# Design review of a minibinder against the AbiEi antitoxin C-terminal domain-containing protein

A phenylalanine at the end of a short loop marks this site, with a helix bearing two arginines and a histidine alongside. The target is the AbiEi antitoxin C-terminal domain-containing protein from Microbacteriaceae, possibly a single domain of it, and the 93-residue binder meets it mainly with its strands. All structures and binding effects here are computed, not measured.

Target sequence: MPRLLPTVLGPAFLPLAELCAACRDGDLIRLDDVFILVDEPDRADLRASALRTALPDVRAAEHLVAIGWTAAWIHGALDSAPWQHEMCVRADERASVRLAPRFVQRELRLRDYDEVLIAGLRVTTPRRTLHDLTRRSAHSPGFSSAEQRLARLVTGIVSPR

Starting binder: SYIDKLLKVLSENWDKIKKEIKEFTGLGVEEFEIEVEAQGKTLLIELDSKNGLAEVVISLTIKDGKIQLVIKMLKFDENGVLMKAIDIVEDAN

Co-folded model of the target and the binder:
Amino acid sequence: MPRLLPTVLGPAFLPLAELCAACRDGDLIRLDDVFILVDEPDRADLRASALRTALPDVRAAEHLVAIGWTAAWIHGALDSAPWQHEMCVRADERASVRLAPRFVQRELRLRDYDEVLIAGLRVTTPRRTLHDLTRRSAHSPGFSSAEQRLARLVTGIVSPR
Amino acid sequence: SYIDKLLKVLSENWDKIKKEIKEFTGLGVEEFEIEVEAQGKTLLIELDSKNGLAEVVISLTIKDGKIQLVIKMLKFDENGVLMKAIDIVEDAN
């Protein structure tokens, strides 16, 4: 889809209060006097930074790992953020974190090699994310656009059939 | 029960499934770690090769009184690069 808004926004496009609210919601990130859309697919560091800012500022949040559709979005496999962000805590870490309604916490067994750190946020690797989404879509024929784009990040071109 | 019916259909199709896995991955099923999960009207079989070079997910689902078989397979090289992927969809009644 072509972009309807510029990647970099300032108060000339939206009131400052709305730009700040969008930052709190994880839709933008602020750099000095400008705001940057986190939906830019080539900026995994930007997407991870914005999401980390939207998480609660507590020690227990260090145990959260972005997974599923959220991880796919961070890696650039989705153009727009999912309606709800998916997080998990590793079973062996056993942390409890209260999350805002935009977040859903799922249970997922992860090993150290399933994670990568992007701008301070723990995220499932492209290969683990592809694995998780393929398992979720196991009932449905074919591979989604996100799965195909993840496969490209893991390298090579995925044939959907 | 749903699970008994799905397990029976899995058993009836298992030789064919093993052949598809071998043809695509080059590996026999003994080279995989296998997990089986039942959720309502779906039986899910996940195979992850011990050498880390292949992943297979199989589902048998009861839809409208019929059973649909879906096999999704991913093949990787030694560097973790995805080489190929396929899905196979069949009516398994």
């Amino acid at each position: 889809m072509p972009r309807l808004l510029p990647t970099v926004l300032g108060p000339a496009f939206l009131p400052l209060a709305e730009l700040c609210a969008a930052c709190r919601d994880g839709d933008l990130i602020r750099l000095d006097d400008v705001f940057i859309l986190v939906d830019e697919p080539d900026r995994a560091d930007l997407r991870a930074s914005a999401l980390r800012t939207a998480l609660p500022d507590v020690r227990a949040a260090e145990h959260l790992v972005a997974i599923g559709w959220t991880a796919a979005w961070i890696h650039g496999a989705l153009d727009s953020a999912p309606w709800q962000h998916e997080m998990c805590v590793r079973a062996d870490e056993r942390a409890s974190v209260r999350l805002a309604p935009r977040f859903v916490q799922r249970e997922l067994r992860l090993r150290d090699y399933d994670e990568v750190l992007i701008a301070g946020l723990r995220v499932t690797t492209p290969r683990r994310t592809l694995h998780d989404l393929t398992r979720r879509s196991a009932h449905s024929p074919g591979f989604s656009s996100a799965e195909q784009r993840l496969a490209r990040l893991v390298t090579g071109i995925v044939s959907p059939r | 029960s749903y699970i008994d019916k799905l397990l029976k259909v899995l058993s009836e199709n298992w030789d064919k499934i093993k052949k598809e896995i071998k043809e695509f991955t080059g590996l026999g099923v003994e080279e995989f770690e296998i997990e089986v999960e039942a959720q309502g009207k779906t039986l899910l079989i996940e195979l992850d090769s011990k050498n880390g070079l292949a992943e297979v997910v199989i589902s048998l689902t009861i839809k409208d009184g019929k059973i649909q078989l879906v096999i999704k397979m991913l093949k990787f090289d030694e560097n973790g690069v995805l080489m190929k992927a396929i899905d196979i969809v069949e009516d398994a009644n």

1. The first variant puts arginine in place of Lys63, alanine in place of Phe76 and phenylalanine in place of Asp87. In the starting design, Lys63 grazes target His139, Phe76 rests against target Arg127 and Val154, and Asp87 hydrogen-bonds to the backbone of target Gly142. The predicted verdict is a large loss. No reliable pose emerges. Removing an aromatic contact and a hydrogen bond together may explain it, though no single substitution can be blamed.

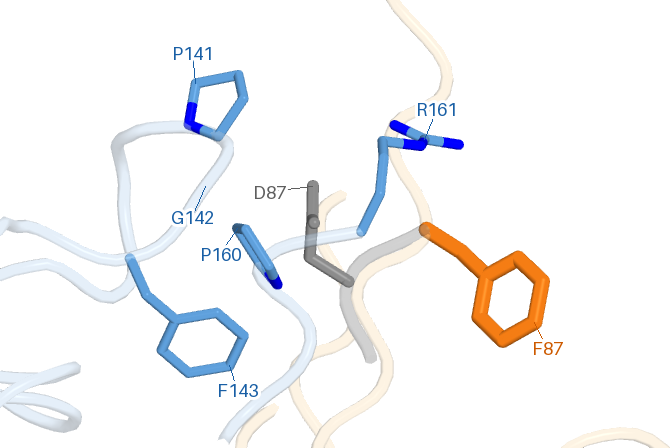
Phenylalanine (orange) in place of Asp87 (gray), overlaid on the earlier pose, with target Pro141, Gly142 and Phe143 in blue. Throughout, dashed lines are the polar contacts of just the one model drawn; a bond that most other predictions lack is treated as absent in the text.

2. This variant has phenylalanine in place of Leu44, leucine in place of Glu46 and valine in place of Leu74. On the second strand, Leu44 lies against target Arg135, while Glu46 forms a salt bridge with that arginine and a hydrogen bond with target His131. Leu74, on the fourth strand, touches target Leu130 and Phe143. Under these substitutions, predicted binding is far worse. The binder cannot be placed with confidence; the lost charge pair and valine's shorter reach are both plausible causes.

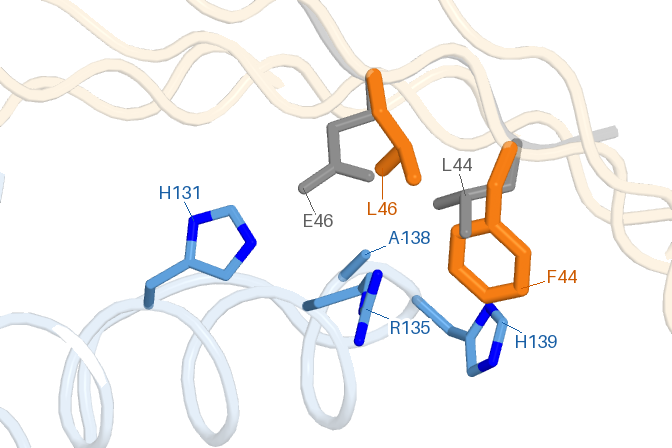
Leucine in place of Glu46 and phenylalanine in place of Leu44, overlaid on the earlier pose near target His131 and Arg135.

3. Serine goes in place of Glu55 and tyrosine in place of Val81. Glu55, on the third strand, pairs with target Arg127 and hydrogen-bonds to target His131; Val81, on the fifth, touches target Thr155. The pair is expected to lower affinity sharply. The pose is uncertain, but serine may be too small to reach the helix, or tyrosine too bulky for its position.

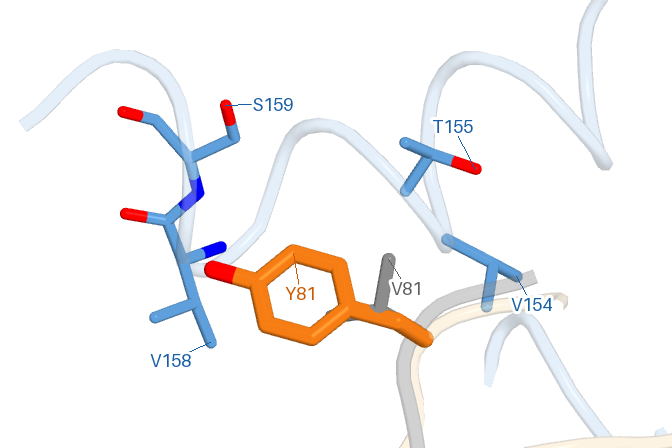
Tyrosine in place of Val81, near target Val154, Thr155 and Val158.

4. Next come histidine in place of Val70, isoleucine in place of Lys72 and serine in place of Ala85. Val70 skims the target loop, and Ala85 touches target Phe143. Lys72, on the fourth strand, runs along target Thr134 and Phe143 and hydrogen-bonds to the target's Ser137 side chain and the backbones of Ser137, Ser140 and Gly142. The computed verdict is a large loss. There is no dependable pose. Isoleucine cannot supply lysine's hydrogen bonds, a likely cost, although the other substitutions may contribute.

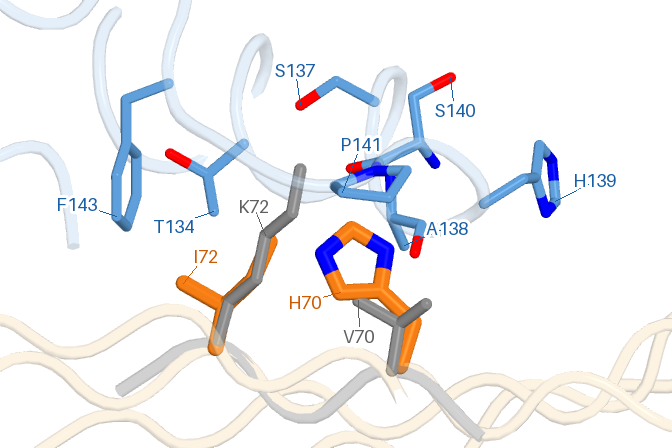
Isoleucine in place of Lys72 and histidine in place of Val70, overlaid on the earlier pose near target Ser137, His139 and Phe143.

5. Valine in place of Ile86 trims a fifth-strand residue that only brushes target Phe143. Under this substitution, predicted binding is essentially unaffected. Valine's contact is just as faint, suggesting that the extra methyl group does little. The starting design remains the best design so far.

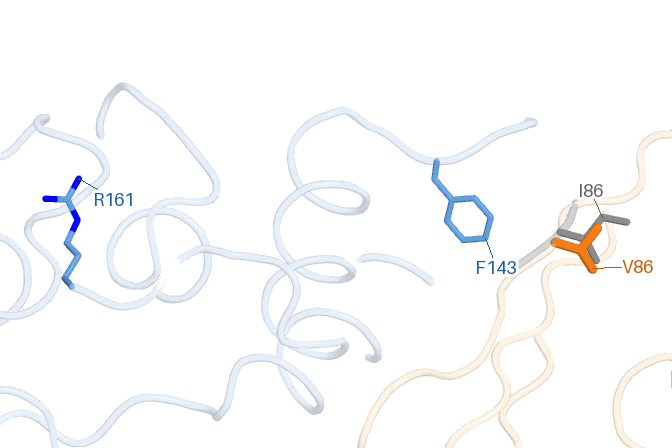
Valine in place of Ile86, near target Phe143 and Arg161.

6. Glutamine goes in place of Asp87, the fifth-strand partner of the target's Gly142 backbone. This substitution is expected to lower affinity. Its contacts are unresolved, but a longer, neutral side chain may reproduce aspartate's hydrogen bond poorly.

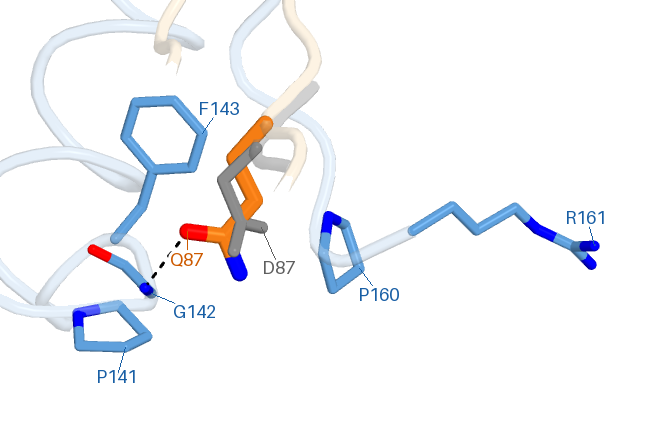
Glutamine in place of Asp87, near target Pro141, Gly142 and Phe143.

7. Glutamine in place of Ala85 enlarges a fifth-strand residue that sits against target Phe143. The predicted verdict is a heavy loss. No convincing pose results, perhaps because a long polar side chain fits badly so close to the ring.

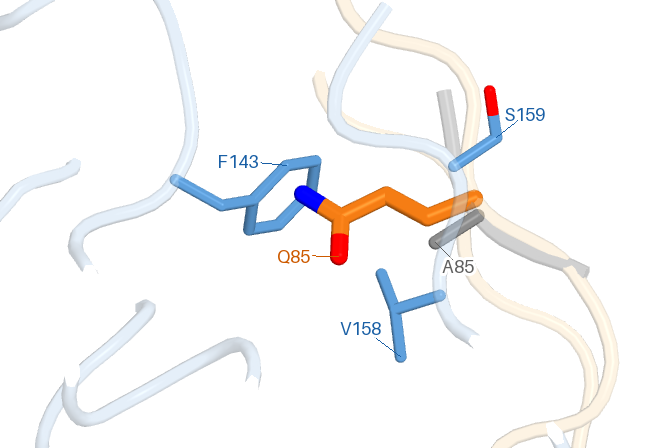
Glutamine in place of Ala85, overlaid on the earlier pose near target Phe143, Val158 and Ser159.

8. Tyrosine in place of Phe76 adds a hydroxyl to the fourth-strand ring lying against target Arg127 and Val154. Under this substitution, modelled binding is better. Tyrosine keeps the same partners, so the contacts do not explain the gain, though a hydroxyl may suit these partly polar surroundings. Tyr76 is carried forward.

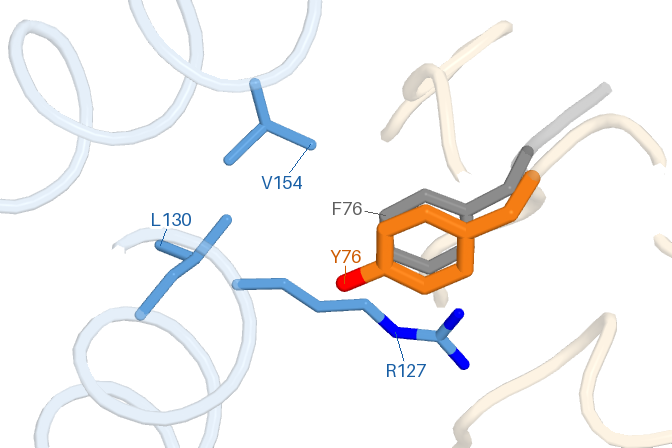
Tyrosine in place of Phe76, near target Arg127, Leu130 and Val154.

9. Tyrosine goes in place of Gln68, which grazes target His139 and Pro141 from the fourth strand, and glutamate in place of Asp87, which bonds to target Gly142. Together they are expected to lower affinity greatly. With no trustworthy pose, crowding of the target loop by either larger side chain is only a guess.

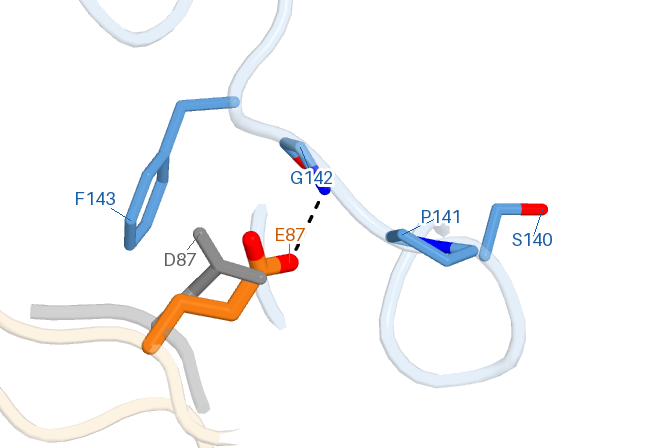
Glutamate in place of Asp87, near target Ser140, Pro141, Gly142 and Phe143.

10. Lysine goes in place of Gly80, a binder loop residue in marginal contact with target Arg127 and Val154. The computed verdict is a large loss. The binder has no reliable placement. In this background, the loop may need glycine's flexibility, or the added positive charge may sit poorly near the arginine.

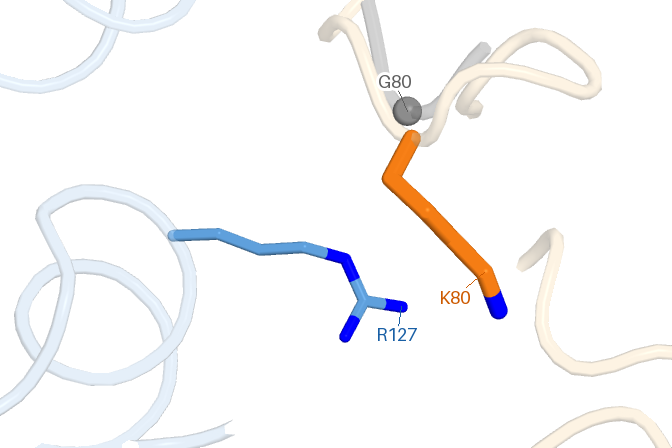
Lysine in place of Gly80, near target Arg127.

11. This variant combines tryptophan in place of Glu55 with lysine in place of Gly80. Glu55 engages target Arg127 and His131, while Gly80 lies at the interface's edge. Under these substitutions, predicted binding is far better. Trp55 spreads across target His131, Thr134 and Arg135, and Lys80 stays peripheral. Binder Tyr76 gains a hydrogen bond to target His131, while binder Glu46 loses its own and settles against target Arg135. Binder Glu37 loses a salt bridge to that arginine. Only the tryptophan separates this variant from the previous one, so it earns the credit, probably by covering the helix with its broad ring. Both substitutions are carried forward.

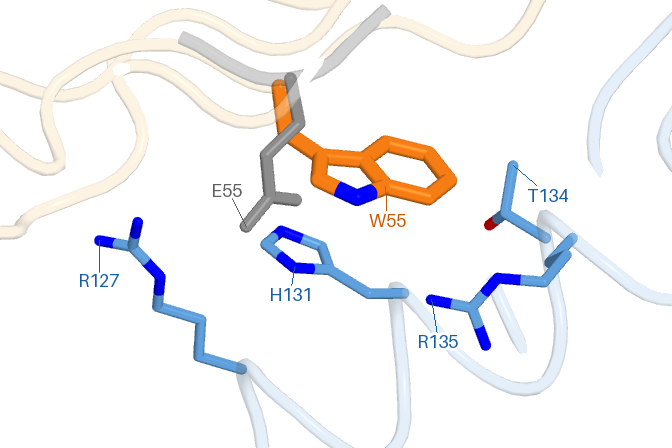
Tryptophan in place of Glu55, near target Arg127, His131, Thr134 and Arg135.

12. Isoleucine goes in place of Val29, a binder loop residue with no lasting target contact. The substitution is expected to leave affinity about intact. Isoleucine makes no steady contact either, which likely explains the result, and it is not kept.

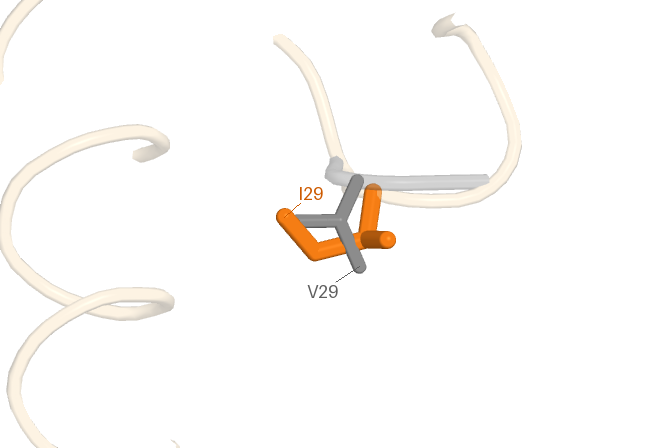
Isoleucine in place of Val29, with no target residue close enough to draw.

13. Arginine goes in place of both Lys72 and Tyr76. Lys72 holds the hydrogen-bond network around target Ser137, and Tyr76 contacts target Arg127, His131 and Val154. The predicted verdict is a severe loss. The new contacts cannot be assigned. Arginine's wide tip may not fit where lysine's does, and Arg76 may repel target Arg127.

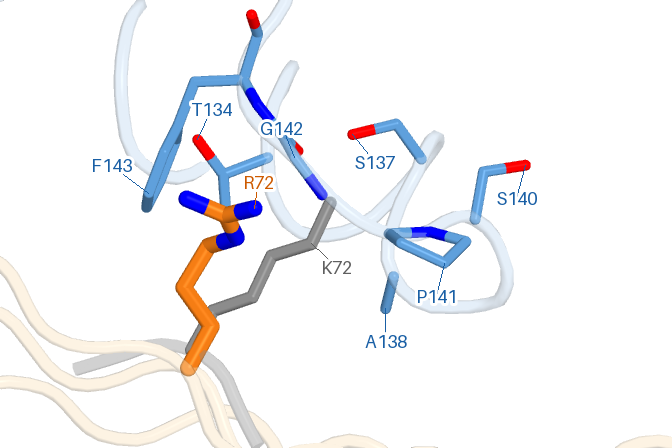
Arginine in place of Lys72, overlaid on the earlier pose near target Ser137, Ser140, Gly142 and Phe143.

14. Valine in place of Lys72 changes only the residue bonded to target Ser137, Ser140 and Gly142. Under this substitution, computed binding is worse. The binder adopts a different pose, with Val72 against target Leu130, Leu133 and Thr134. This suggests that lysine's hydrogen bonds help position the binder, and that nonpolar packing does not make up for them.

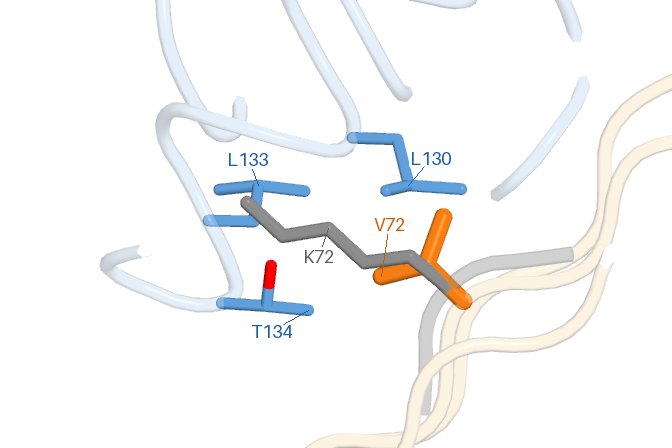
Valine in place of Lys72, with the old binder overlaid on the new pose, near target Leu130, Leu133 and Thr134.

15. Lysine goes in place of Leu53, tyrosine in place of Gln68 and glutamate in place of Asp87. Leu53, in a loop, has no steady target contact; Gln68 skims target His139 and Pro141, and Asp87 bonds to target Gly142. The combination is expected to raise affinity. The pose shifts, and Glu87 rests on target Pro141, while Lys53 and Tyr68 make no lasting contact. Binder Val70 now meets target His139, and binder Lys72 adds contact with target Ala138 and a salt bridge to target Glu147. In exchange, binder Ser59 loses its hydrogen bond to target Ala138, and binder Glu46 and Leu82 lose their packing against target Arg135 and Ala151, respectively. The gain may come from the shift. Tyr68 and Glu87 fare badly in variant 9, so their effect appears to depend on Lys53, Trp55 or Lys80. All three substitutions are kept.

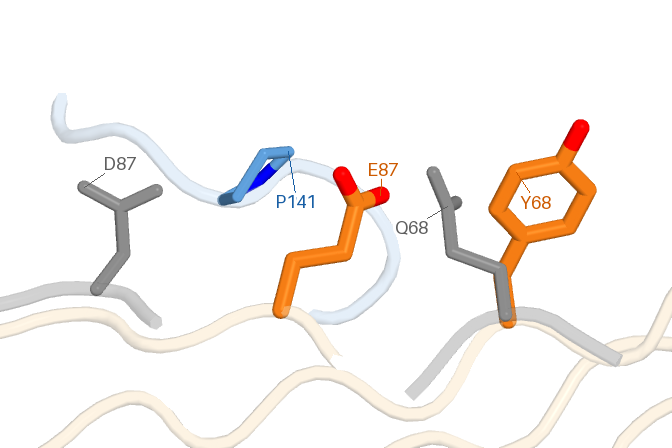
Glutamate in place of Asp87 and tyrosine in place of Gln68, with the old binder overlaid on the new pose, near target Pro141.

Variant 15 is the best design overall, carrying Lys53, Trp55, Tyr68, Tyr76, Lys80 and Glu87. It is predicted to bind far better than the starting design, with a confidently modelled interface.

Final binder: SYIDKLLKVLSENWDKIKKEIKEFTGLGVEEFEIEVEAQGKTLLIELDSKNGKAWVVISLTIKDGKIYLVIKMLKYDENKVLMKAIEIVEDAN

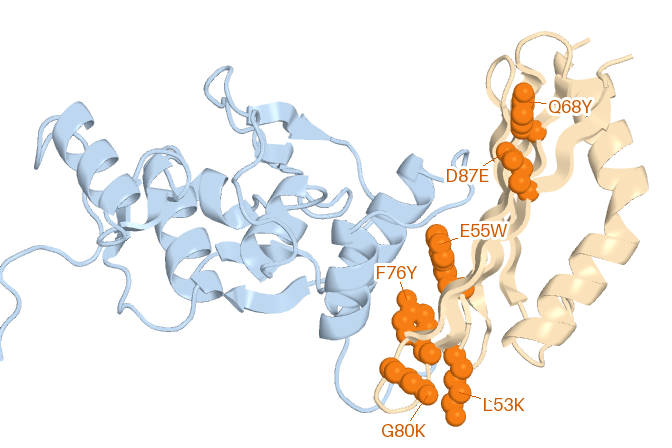
The final complex, with the target pale blue, the binder pale orange and the side chains that differ from the start as orange spheres.

The predictions favor a binder that holds both the target's loop and the adjoining helix. At the loop, they favor lysine at binder position 72, whose slender chain passes target Phe143 to reach backbone oxygens and target Glu147. At the helix, they favor tryptophan at 55, covering target His131, Thr134 and Arg135, and tyrosine at 76, against target Arg127, His131 and Val154. The best model also keeps binder Leu44 and Glu46 at target Arg135, and binder Leu74 at target Leu130 and Phe143, although these are only tested together.

The predictions disfavor replacing binder Lys72, or putting glutamine at 85 or 87; a small residue at 85 and an acidic one at 87 look safest. Lysine at 80 and the Tyr68 and Glu87 pair appear in both predicted gains and large predicted losses, so neither should be transferred to another design without reassessment.